Q: An antibody that grips a small helical protein has to cover greasy patches while finding partners for the polar and charged groups it takes out of water. How does that work for this HEAT repeat domain-containing protein from Enterobacterales?

The target is: MSTTAISRLVDLTRDTNNDVKTAAIYALGESGYKTTATISRLTDLTRDINNDVKIAAIKALGRILRPDTATH

The starting antibody Fv is: VH: EVQLVESGAEVKKPGSSVKVSCKASGYTFTEYDMHWVRQAPGQGLEWMGGIITIYGQAYYAQKFQGRVTITADESTSTAYMELSSLRSEDTAVYYCARGDSDTEFNMAVWGQGTTVTVSS VL: QSALTQPASVSGSLGQSVTISCTGTSSFDIGDNLVSWYQQHPGKAPNLMIYEDKRASGVSNRFSGSKSGNTASLTISGLQAEDEADYYCSSVTESNSAVFGGGTKLTVL

A model of the two together, with the target as the first chain:
């Protein structure tokens, strides 16, 4: 995934539509793009009042924090 | 208000190590990555690596893998960069730089730079 | 050699416009990756000017960034003496591997 696409996903985690926001959160978790900014954003979203957003953030945070083991 | 203050200039001999500190103030230290960038005299900027401050995980440019160690101390809001097996080519100004936003890896805030001179 | 290629120098006259290019290599494609621009005056730390096509806070609207294919461009219009500086592009991959271009010295005539 390109860093321009990742940047757009981060922006979409702020969308007012909870379905769009949730999809962006899941995609960000799948990207594995681990920075203080992405971890902090996902951590804040675990406090969202919408339960679907909260659950997505919890799962994405768990996925993004996994060690990178992509070797042979 | 937001400041990165680096440790003072160093004069080192070849084969030794240097550890530069970068003390952050005016913001929550664990909200941003910290980067390290160096610049040899008359040369361009060279990214060395960074650290995910909230997680404590460093990442390095391939050129420096094995020679550089980047750490952070959340309790003092201080990042460190240690470069080992120094050579004259490591003579440079060493900058710490904070990432600027939760969407981008832009270095919006910079330390004043630490001059490291490696002379035989 | 830097993975991002910039001209070593460019010049422009007061009040005119100048464009500084930043081209990726076969080993580093910037078409799909974020690009940022930094200004550095002698003896000072770099200063973030542009990230993507956006200006950093407090940066004059005389500065703009664009990207086409594997080349990013910084355009400075209405050149002023204070614009004389070194300019660096930077890019980042999804693996958090950042790189700077070699830098361009801008001379204002």
């Amino acid at each position: 995934m390109s860093t321009t696409a990742i940047s757009r996903l981060v922006d979409l985690t702020r969308d007012t539509n909870n379905d769009v926001k949730t999809a962006a959160i899941y995609a960000l978790g799948e990207s594995g793009y681990k920075t203080t900014a992405t971890i902090s954003r996902l951590t804040d979203l675990t406090r969202d009042i919408n339960n679907d957003v909260k659950i997505a953030a919890i799962k994405a945070l768990g996925r993004i924090l996994r060690p990178d083991t992509a070797t042979h | 208000e937001v400041q990165l203050v680096e440790s003072g200039a160093e004069v080192k001999k070849p084969g030794s190590s240097v550890k530069v500190s970068c003390k952050a103030s005016g913001y929550t230290f664990t909200e941003y990555d910290m980067h390290w960038v160096r610049q040899a005299p008359g040369q361009g900027l060279e990214w060395m690596g960074g650290i995910i401050t909230i997680y404590g995980q460093a990442y390095y440019a391939q050129k420096f893998q094995g020679r550089v160690t980047i750490t952070a101390d959340e309790s003092t809001s201080t990042a460190y960069m240690e470069l080992s097996s120094l050579r004259s080519e490591d003579t440079a100004v060493y900058y710490c730089a904070r990432g600027d936003s939760d969407t981008e890896f832009n270095m919006a805030v910079w330390g004043q730079g630490t001059t490291v001179t490696v002379s035989s | 050699q830097s993975a991002l290629t910039q001209p070593a120098s460019v010049s422009g006259s007061l009040g005119q416009s100048v464009t500084i290019s930043c081209t990726g290599t076969s080993s580093f494609d910037i078409g799909d990756n974020l690009v940022s621009w930094y200004q550095q005056h002698p003896g000072k730390a770099p200063n973030l000017m542009i990230y993507e096509d956006k200006r950093a806070s407090g940066v004059s609207n005389r500065f703009s960034g664009s990207k086409s294919g594997n080349t990013a461009s910084l355009t400075i219009s209405g050149l002023q003496a204070e614009d004389e500086a070194d300019y660096y592009c930077s890019s980042v991959t999804e693996s958090n591997s950042a790189v700077f271009g070699g830098g361009t010295k801008l001379t204002v005539l």

A: We can follow it through mutants, each compared with the running best. Every structure and every effect on binding here comes from computation, not experiment. Binder residues are labelled heavy or light and numbered sequentially along each chain, without an antibody numbering scheme.

Q: Is the mutant with heavy Glu31 to Pro predicted to be the better binder?

A: No, it is predicted to be worse than the start. Proline removes a negative charge from CDR-H1 and restricts its backbone. Neither design can be placed reliably on the target, so contacts offer no explanation.

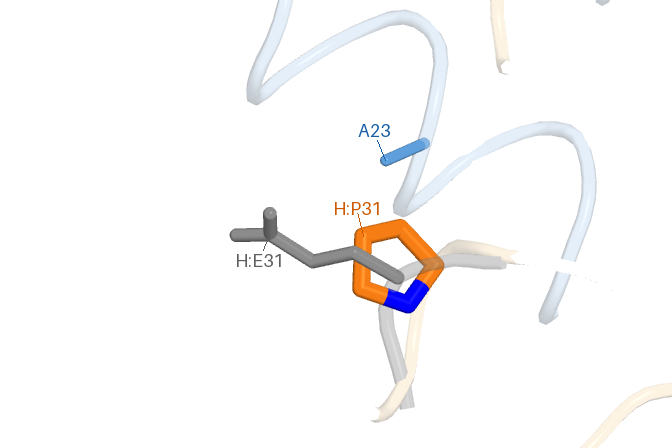
Heavy Glu31 to Pro near target Ala23, with the old binder laid onto the new pose; close-ups show old side chains gray, new ones orange and target residues blue. Each close-up shows one of several predicted models, with close polar atoms joined by dashes; some don't hold up in repeat predictions, and the text doesn't count them.

Q: Do heavy Thr103 to Phe and light Glu94 to Asp together favour binding or disfavour it?

A: They disfavour it, in the prediction. CDR-H3 trades a small polar side chain for an aromatic ring, and an acid in CDR-L3 shortens. The binding mode remains uncertain, as does the cause.

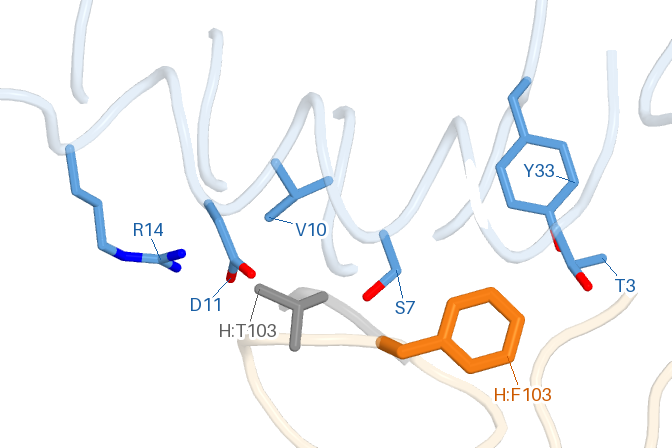
Heavy Thr103 to Phe among target Thr3, Ser7, Val10, Asp11, Arg14 and Tyr33.

Q: Is the version with heavy Ile52 to Asn and heavy Phe105 to Ala a better binder than the running best?

A: No, it is expected to be poorer, so the start stays. Both mutations remove hydrophobic surface, in CDR-H2 and CDR-H3 respectively, but there is no trustworthy pose to show whether that matters.

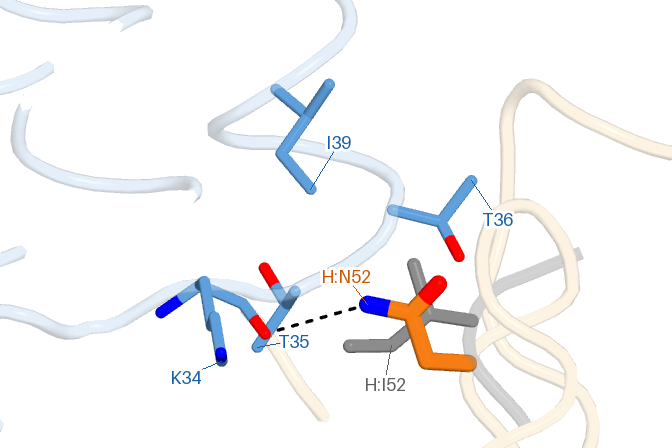
Heavy Ile52 to Asn beside target Lys34, Thr35, Thr36 and Ile39.

Q: Would you keep or drop heavy Glu31 to Arg with heavy Tyr55 to Val?

A: Keep it; predicted binding improves, and this becomes the running best. A well-defined pose now appears. Heavy Arg31 forms a salt bridge with target Asp44, which glutamate would presumably repel, and heavy Val55 in CDR-H2 rests against the hydrophobic target Ile39. Both make chemical sense, but they arrive together, so neither can claim the gain.

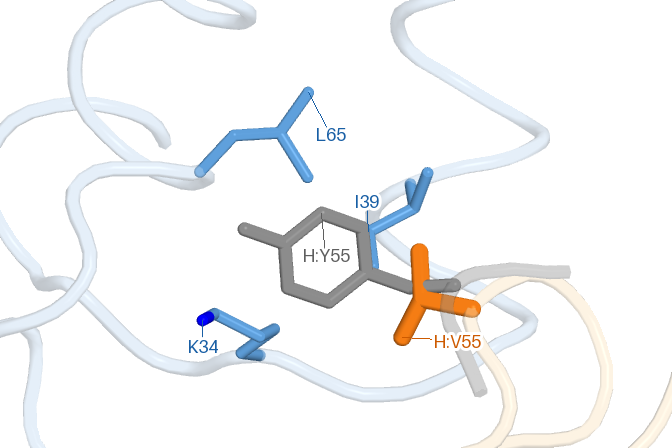
Heavy Tyr55 to Val with target Lys34, Ile39 and Leu65.

Q: What do heavy Thr30 to Asn and heavy Val55 to Ile do to the interaction?

A: They tighten it in the model, and both carry forward. Heavy position 30 only grazes target Thr36 and Ser40 with either side chain. Heavy Ile55 keeps the contact with target Ile39, and elsewhere light Val92 gains packing against target Thr3. Isoleucine's extra carbon may fill space better, though its effect is not isolated.

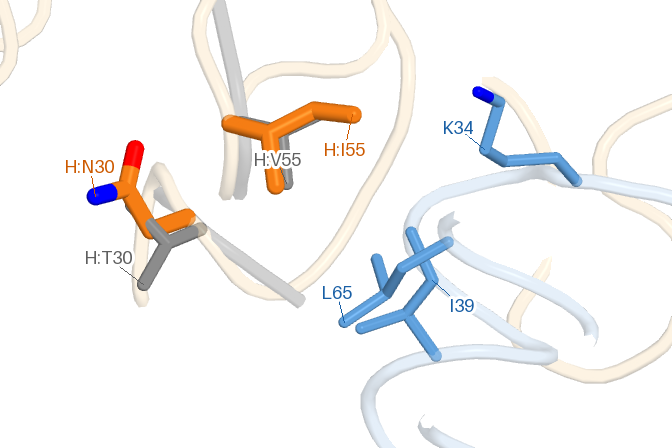
Heavy Val55 to Ile and heavy Thr30 to Asn, with target Lys34, Ile39 and Leu65.

Q: Do heavy Ile52 to Leu and heavy Thr53 to Pro reduce affinity?

A: Yes, predicted affinity falls sharply. In the running best, heavy Ile52 lies against target Lys34, Thr35 and Thr36, while heavy Thr53 hydrogen-bonds to that same Thr36 through both backbone and side chain. The mutant has no dependable pose. Proline lacks both a backbone NH and a hydroxyl, making it a plausible cause, but leucine may contribute.

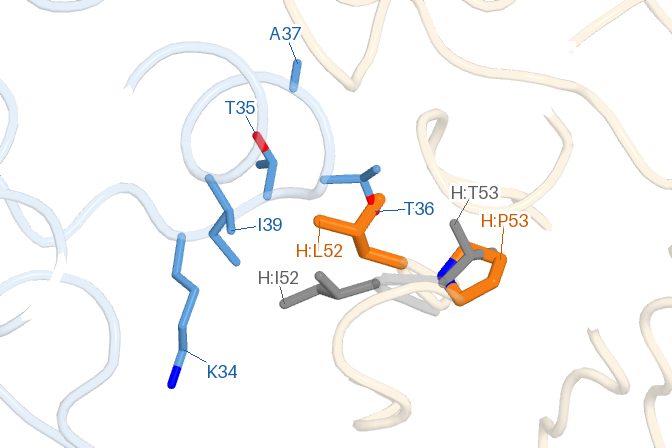
Heavy Ile52 to Leu and Thr53 to Pro, laid onto the earlier pose, with target Lys34 through Ala37 and Ile39.

Q: Is light Glu94 to Asp, on its own, predicted to give the better binder?

A: No, it is predicted to be comparable, and glutamate stays. Light Glu94 skims target Met1, Thr3, Ile6 and Tyr33. The shorter aspartate touches Met1 and hydrogen-bonds to its backbone, while heavy Arg31 gains contact with target Ser40. A bond to a chain end, which is often mobile, may be worth little.

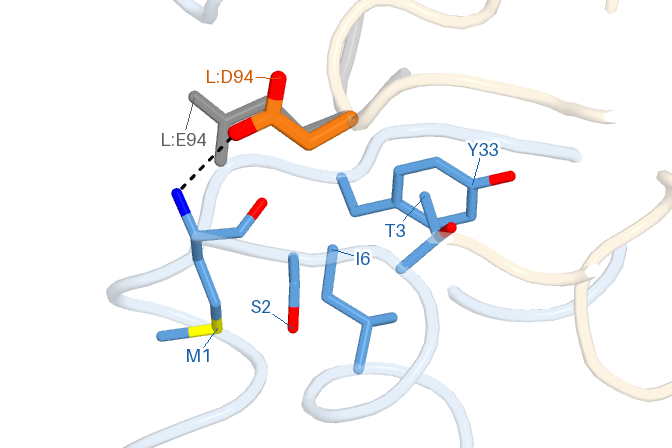
Light Glu94 to Asp near target Met1, Ser2, Thr3, Ile6 and Tyr33.

Q: Does pairing heavy Arg31 to Phe with light Asn96 to Val favour binding or disfavour it?

A: It strongly disfavours predicted binding. Phenylalanine cannot replace the salt bridge to target Asp44. Light Asn96, in CDR-L3, sits against target Tyr33 and hydrogen-bonds to it and to the backbone of target Lys34, whereas valine's side chain makes no such bonds. The pose becomes uncertain, and either mutation could be responsible.

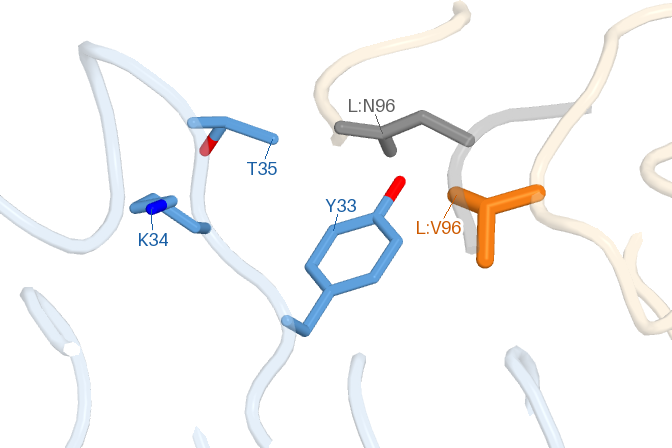
Light Asn96 to Val, laid onto the earlier pose, with target Tyr33, Lys34 and Thr35.

Q: Does the mutant with light Leu34 to Pro and light Glu94 to Asp beat the running best?

A: No, it is computed to be a far poorer binder, with no settled pose. Light Leu34, in CDR-L1, normally covers target Thr3, Thr4 and Ser7, and its backbone hydrogen-bonds to Thr3. Since light Asp94 alone makes little difference, suspicion falls on the proline.

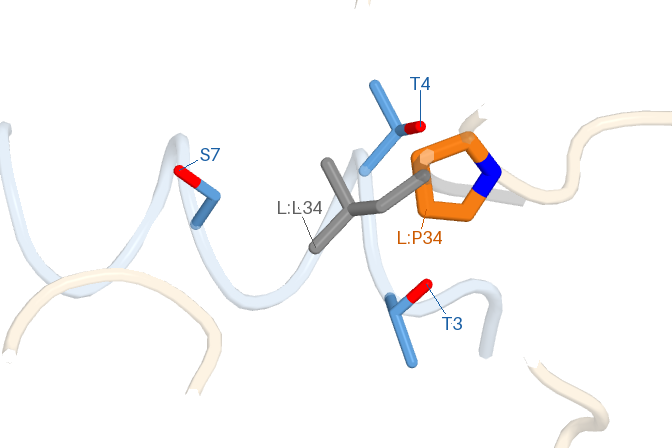
Light Leu34 to Pro beside target Thr3, Thr4 and Ser7.

Q: Would you keep or drop heavy Thr103 to Ser?

A: Drop it; predicted binding suffers. Threonine presses against target Ser7 and makes a backbone hydrogen bond to target Tyr33. Serine merely brushes target Ala37, and neighbouring heavy Asp102 loses contact with target Val10. Only a methyl group is missing, which suggests that threonine's branched shape helps position CDR-H3.

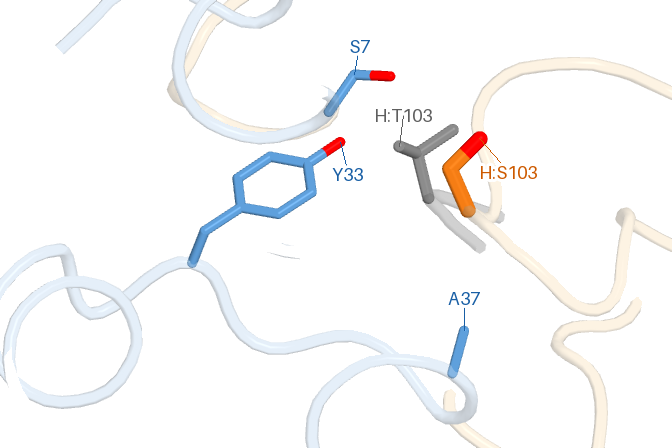
Heavy Thr103 to Ser with target Ser7, Tyr33 and Ala37.

Q: What happens to the interaction with heavy Thr103 to Phe and light Asn96 to Gly?

A: It is predicted to loosen. The ring meets target Thr3 and Tyr33, but threonine's backbone bond disappears, and glycine keeps none of asparagine's contacts. Light Asp32 gains a backbone bond to target Thr3 as light Val92 loses one. Heavy Asp33 and Asp102 also lose packing against target Thr35 and Val10, respectively. These scattered changes cannot be pinned on one mutation.

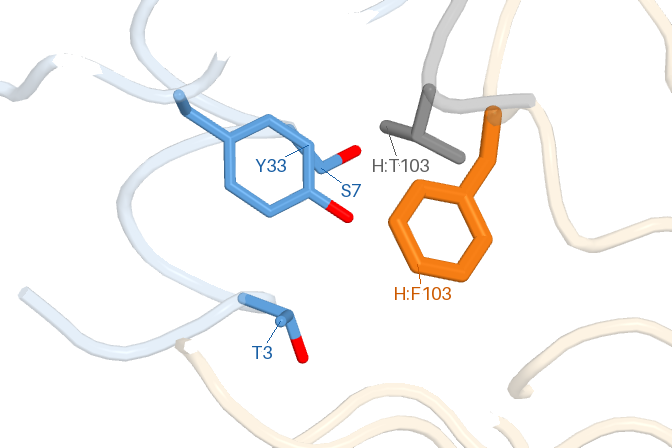
Heavy Thr103 to Phe with target Thr3, Ser7 and Tyr33.

Q: Does light Leu34 to Pro alone reduce affinity?

A: Yes, modelled affinity drops steeply. Proline still touches target Thr3, but loses the backbone bond to it and the packing against Thr4 and Ser7. Hydrogen bonds from light Asp32, Asn33 and Val92 to target Thr3 or Thr4 go too. Proline's constrained backbone seems to unsettle the whole network around the start of this helix.

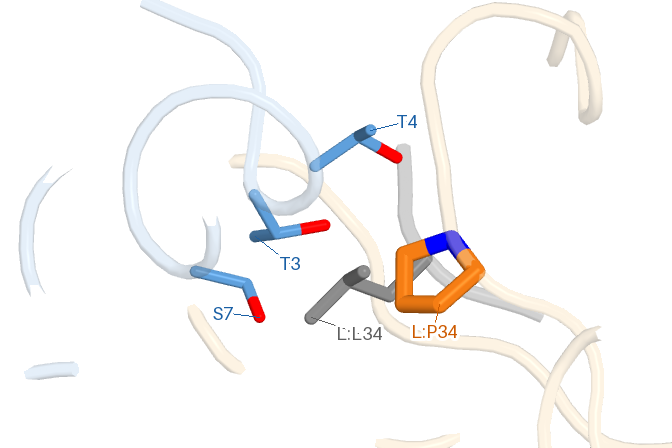
Light Leu34 to Pro with target Thr3, Thr4 and Ser7.

Q: Is heavy Ile54 to Leu predicted to make a better binder?

A: No, it is predicted to be worse. Both isomers contact target Thr36 and Ile39, but with leucine, heavy Thr53 loses a hydrogen bond to Thr36, and heavy Asp102 parts from target Val10 and Asp11. Moving the side chain's branch point may alter how CDR-H2 sits.

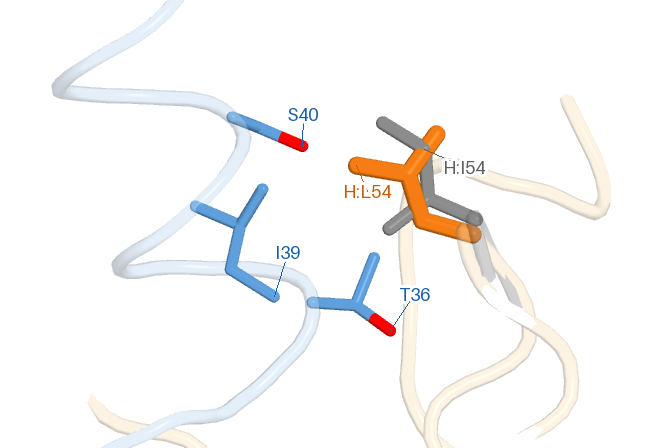
Heavy Ile54 to Leu beside target Thr36, Ile39 and Ser40.

Q: Do heavy Arg31 to Leu and light Glu94 to Tyr favour binding or disfavour it?

A: They are computed to disfavour it. Tyrosine makes fuller contact with target Met1 and Tyr33 than glutamate does. Leucine, however, gives up the salt bridge to target Asp44 and scarcely reaches Thr36, Ala37 and Ser40, while heavy Asp102 leaves target Val10. The lost charge pair may outweigh the new packing.

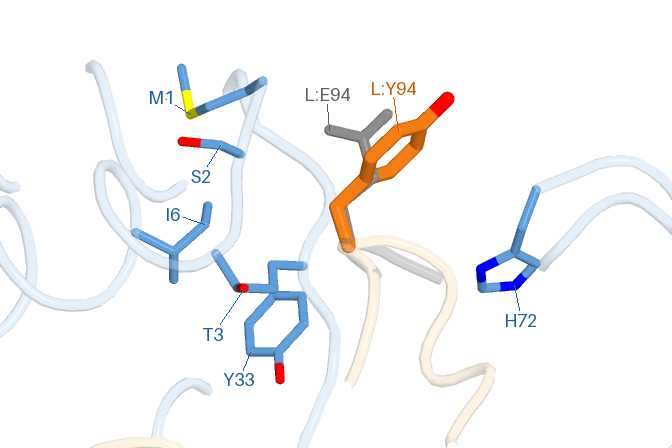
Light Glu94 to Tyr among target Met1, Ser2, Thr3, Ile6, Tyr33 and His72.

Q: With heavy Asn30 to Leu and heavy Gln57 to Tyr, is the binder better than the running best?

A: No, it is expected to be much poorer. Heavy Asn30 has only glancing contact with target Thr36 and Ser40, while heavy Gln57 in CDR-H2 hydrogen-bonds to target Lys34. Both amides give way to larger, less polar groups, but the mutant cannot be positioned confidently, so the cause stays open.

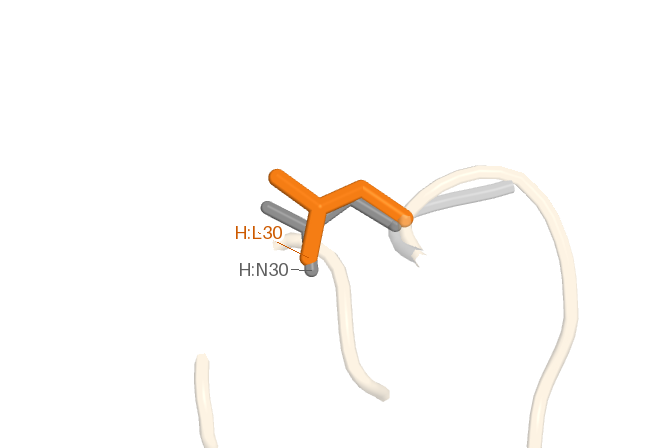
Heavy Asn30 to Leu, with no target residue close enough to draw.

Q: Would you keep or drop heavy Glu104 to Ile?

A: Keep it; predicted binding improves, giving a new running best. This CDR-H3 glutamate lies against target Thr35 and Ala37, bonding to the latter's backbone. Isoleucine instead nestles among target Thr3, Ile6, Ser7 and Tyr33. Light Lys54 gains a salt bridge to target Asp11, while heavy Asp102 leaves that like charge and target Val10, and heavy Gln57 loses its bond to target Lys34. Shedding an acid that has no positive partner may help, though much else shifts.

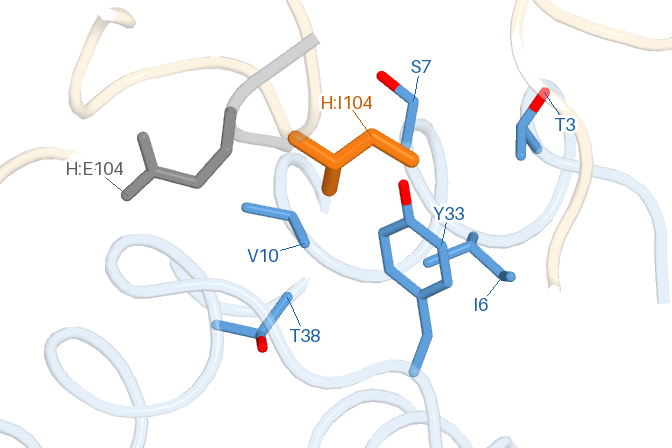
Heavy Glu104 to Ile, with the old binder laid onto the new pose, among target Thr3, Ile6, Ser7, Val10, Tyr33 and Thr38.

Q: Do heavy Ile52 to Leu and light Leu34 to Val reduce affinity?

A: Yes, predicted affinity decreases. Heavy Leu52 retains target Lys34 and Thr35 but misses Thr36, to which heavy Thr53 also loses a hydrogen bond. The shorter light Val34 holds target Thr3 but no longer reaches Thr4 or Ser7. A new contact between light Asp32 and target Ser2 apparently cannot compensate, and either mutation may bear the cost.

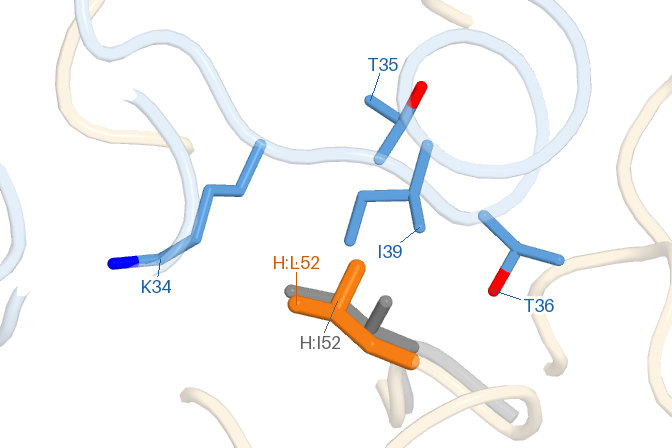
Heavy Ile52 to Leu with target Lys34, Thr35, Thr36 and Ile39.

Q: Is the mutant with heavy Ile104 to Gly and light Asn96 to Gly predicted to be the better binder?

A: Yes, it is predicted to be better, and both are kept. Heavy Gly104 surrenders isoleucine's packing and just brushes target Thr35 and Ala37. Light Gly96 loses asparagine's hydrogen bonds and only grazes target Tyr33, and light Glu52 loses a bond to target Ser7. In return, heavy Gln57 regains target Lys34, and heavy Asp102 returns to target Val10, again close to Asp11. These contacts do not readily explain the gain; perhaps the glycines let the loops settle with less strain.

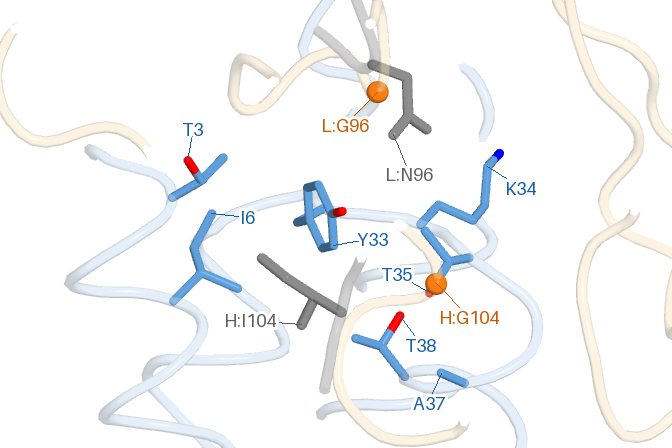
Heavy Ile104 to Gly and light Asn96 to Gly, with target Thr3, Ile6, Tyr33, Lys34, Thr35, Ala37 and Thr38.

Q: Which design is best overall?

A: That one, which is predicted to bind far better than the start. It carries heavy Thr30 to Asn, Glu31 to Arg, Tyr55 to Ile and Glu104 to Gly, plus light Asn96 to Gly.

Its sequence is: VH: EVQLVESGAEVKKPGSSVKVSCKASGYTFNRYDMHWVRQAPGQGLEWMGGIITIIGQAYYAQKFQGRVTITADESTSTAYMELSSLRSEDTAVYYCARGDSDTGFNMAVWGQGTTVTVSS VL: QSALTQPASVSGSLGQSVTISCTGTSSFDIGDNLVSWYQQHPGKAPNLMIYEDKRASGVSNRFSGSKSGNTASLTISGLQAEDEADYYCSSVTESGSAVFGGGTKLTVL

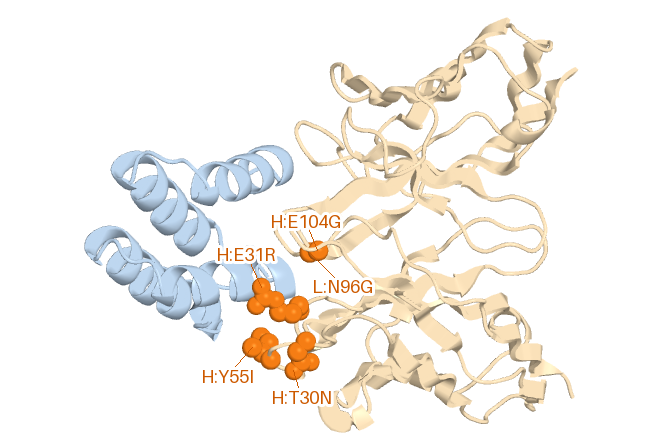
The whole final complex, with the target pale blue, the binder pale orange and side chains that differ from the start as orange spheres.

Q: So what does this target want from a binder?

A: Along target Lys34 to Ile39, the predictions favour branched hydrophobic side chains, with isoleucine at heavy 52, 54 and 55. Polar partners accompany them: heavy Asp33 and Thr53 hydrogen-bond to target Thr36, and heavy Gln57 to target Lys34. Complementary charges add salt bridges, from heavy Arg31 to target Asp44 and from heavy Asp102 to target Arg14 and Arg41.

Around target Thr3 and Thr4, they favour a hydrogen-bond network, largely involving backbone, from light Asp32, Asn33, Leu34 and Val92. Light Leu34 and heavy Thr103 both reach target Ser7. Heavy 104 fares better uncharged, and best as glycine paired with glycine at light 96.

They argue most clearly against proline at light 34, and also against serine at heavy 103 and leucine at heavy 54. Proline at heavy 53, phenylalanine at heavy 103 and replacements for heavy Arg31 or Ile52 look unfavourable too, though that evidence comes from paired mutations. On this surface, the predictions seem to reward preserving the fit of the loops more than adding contacts.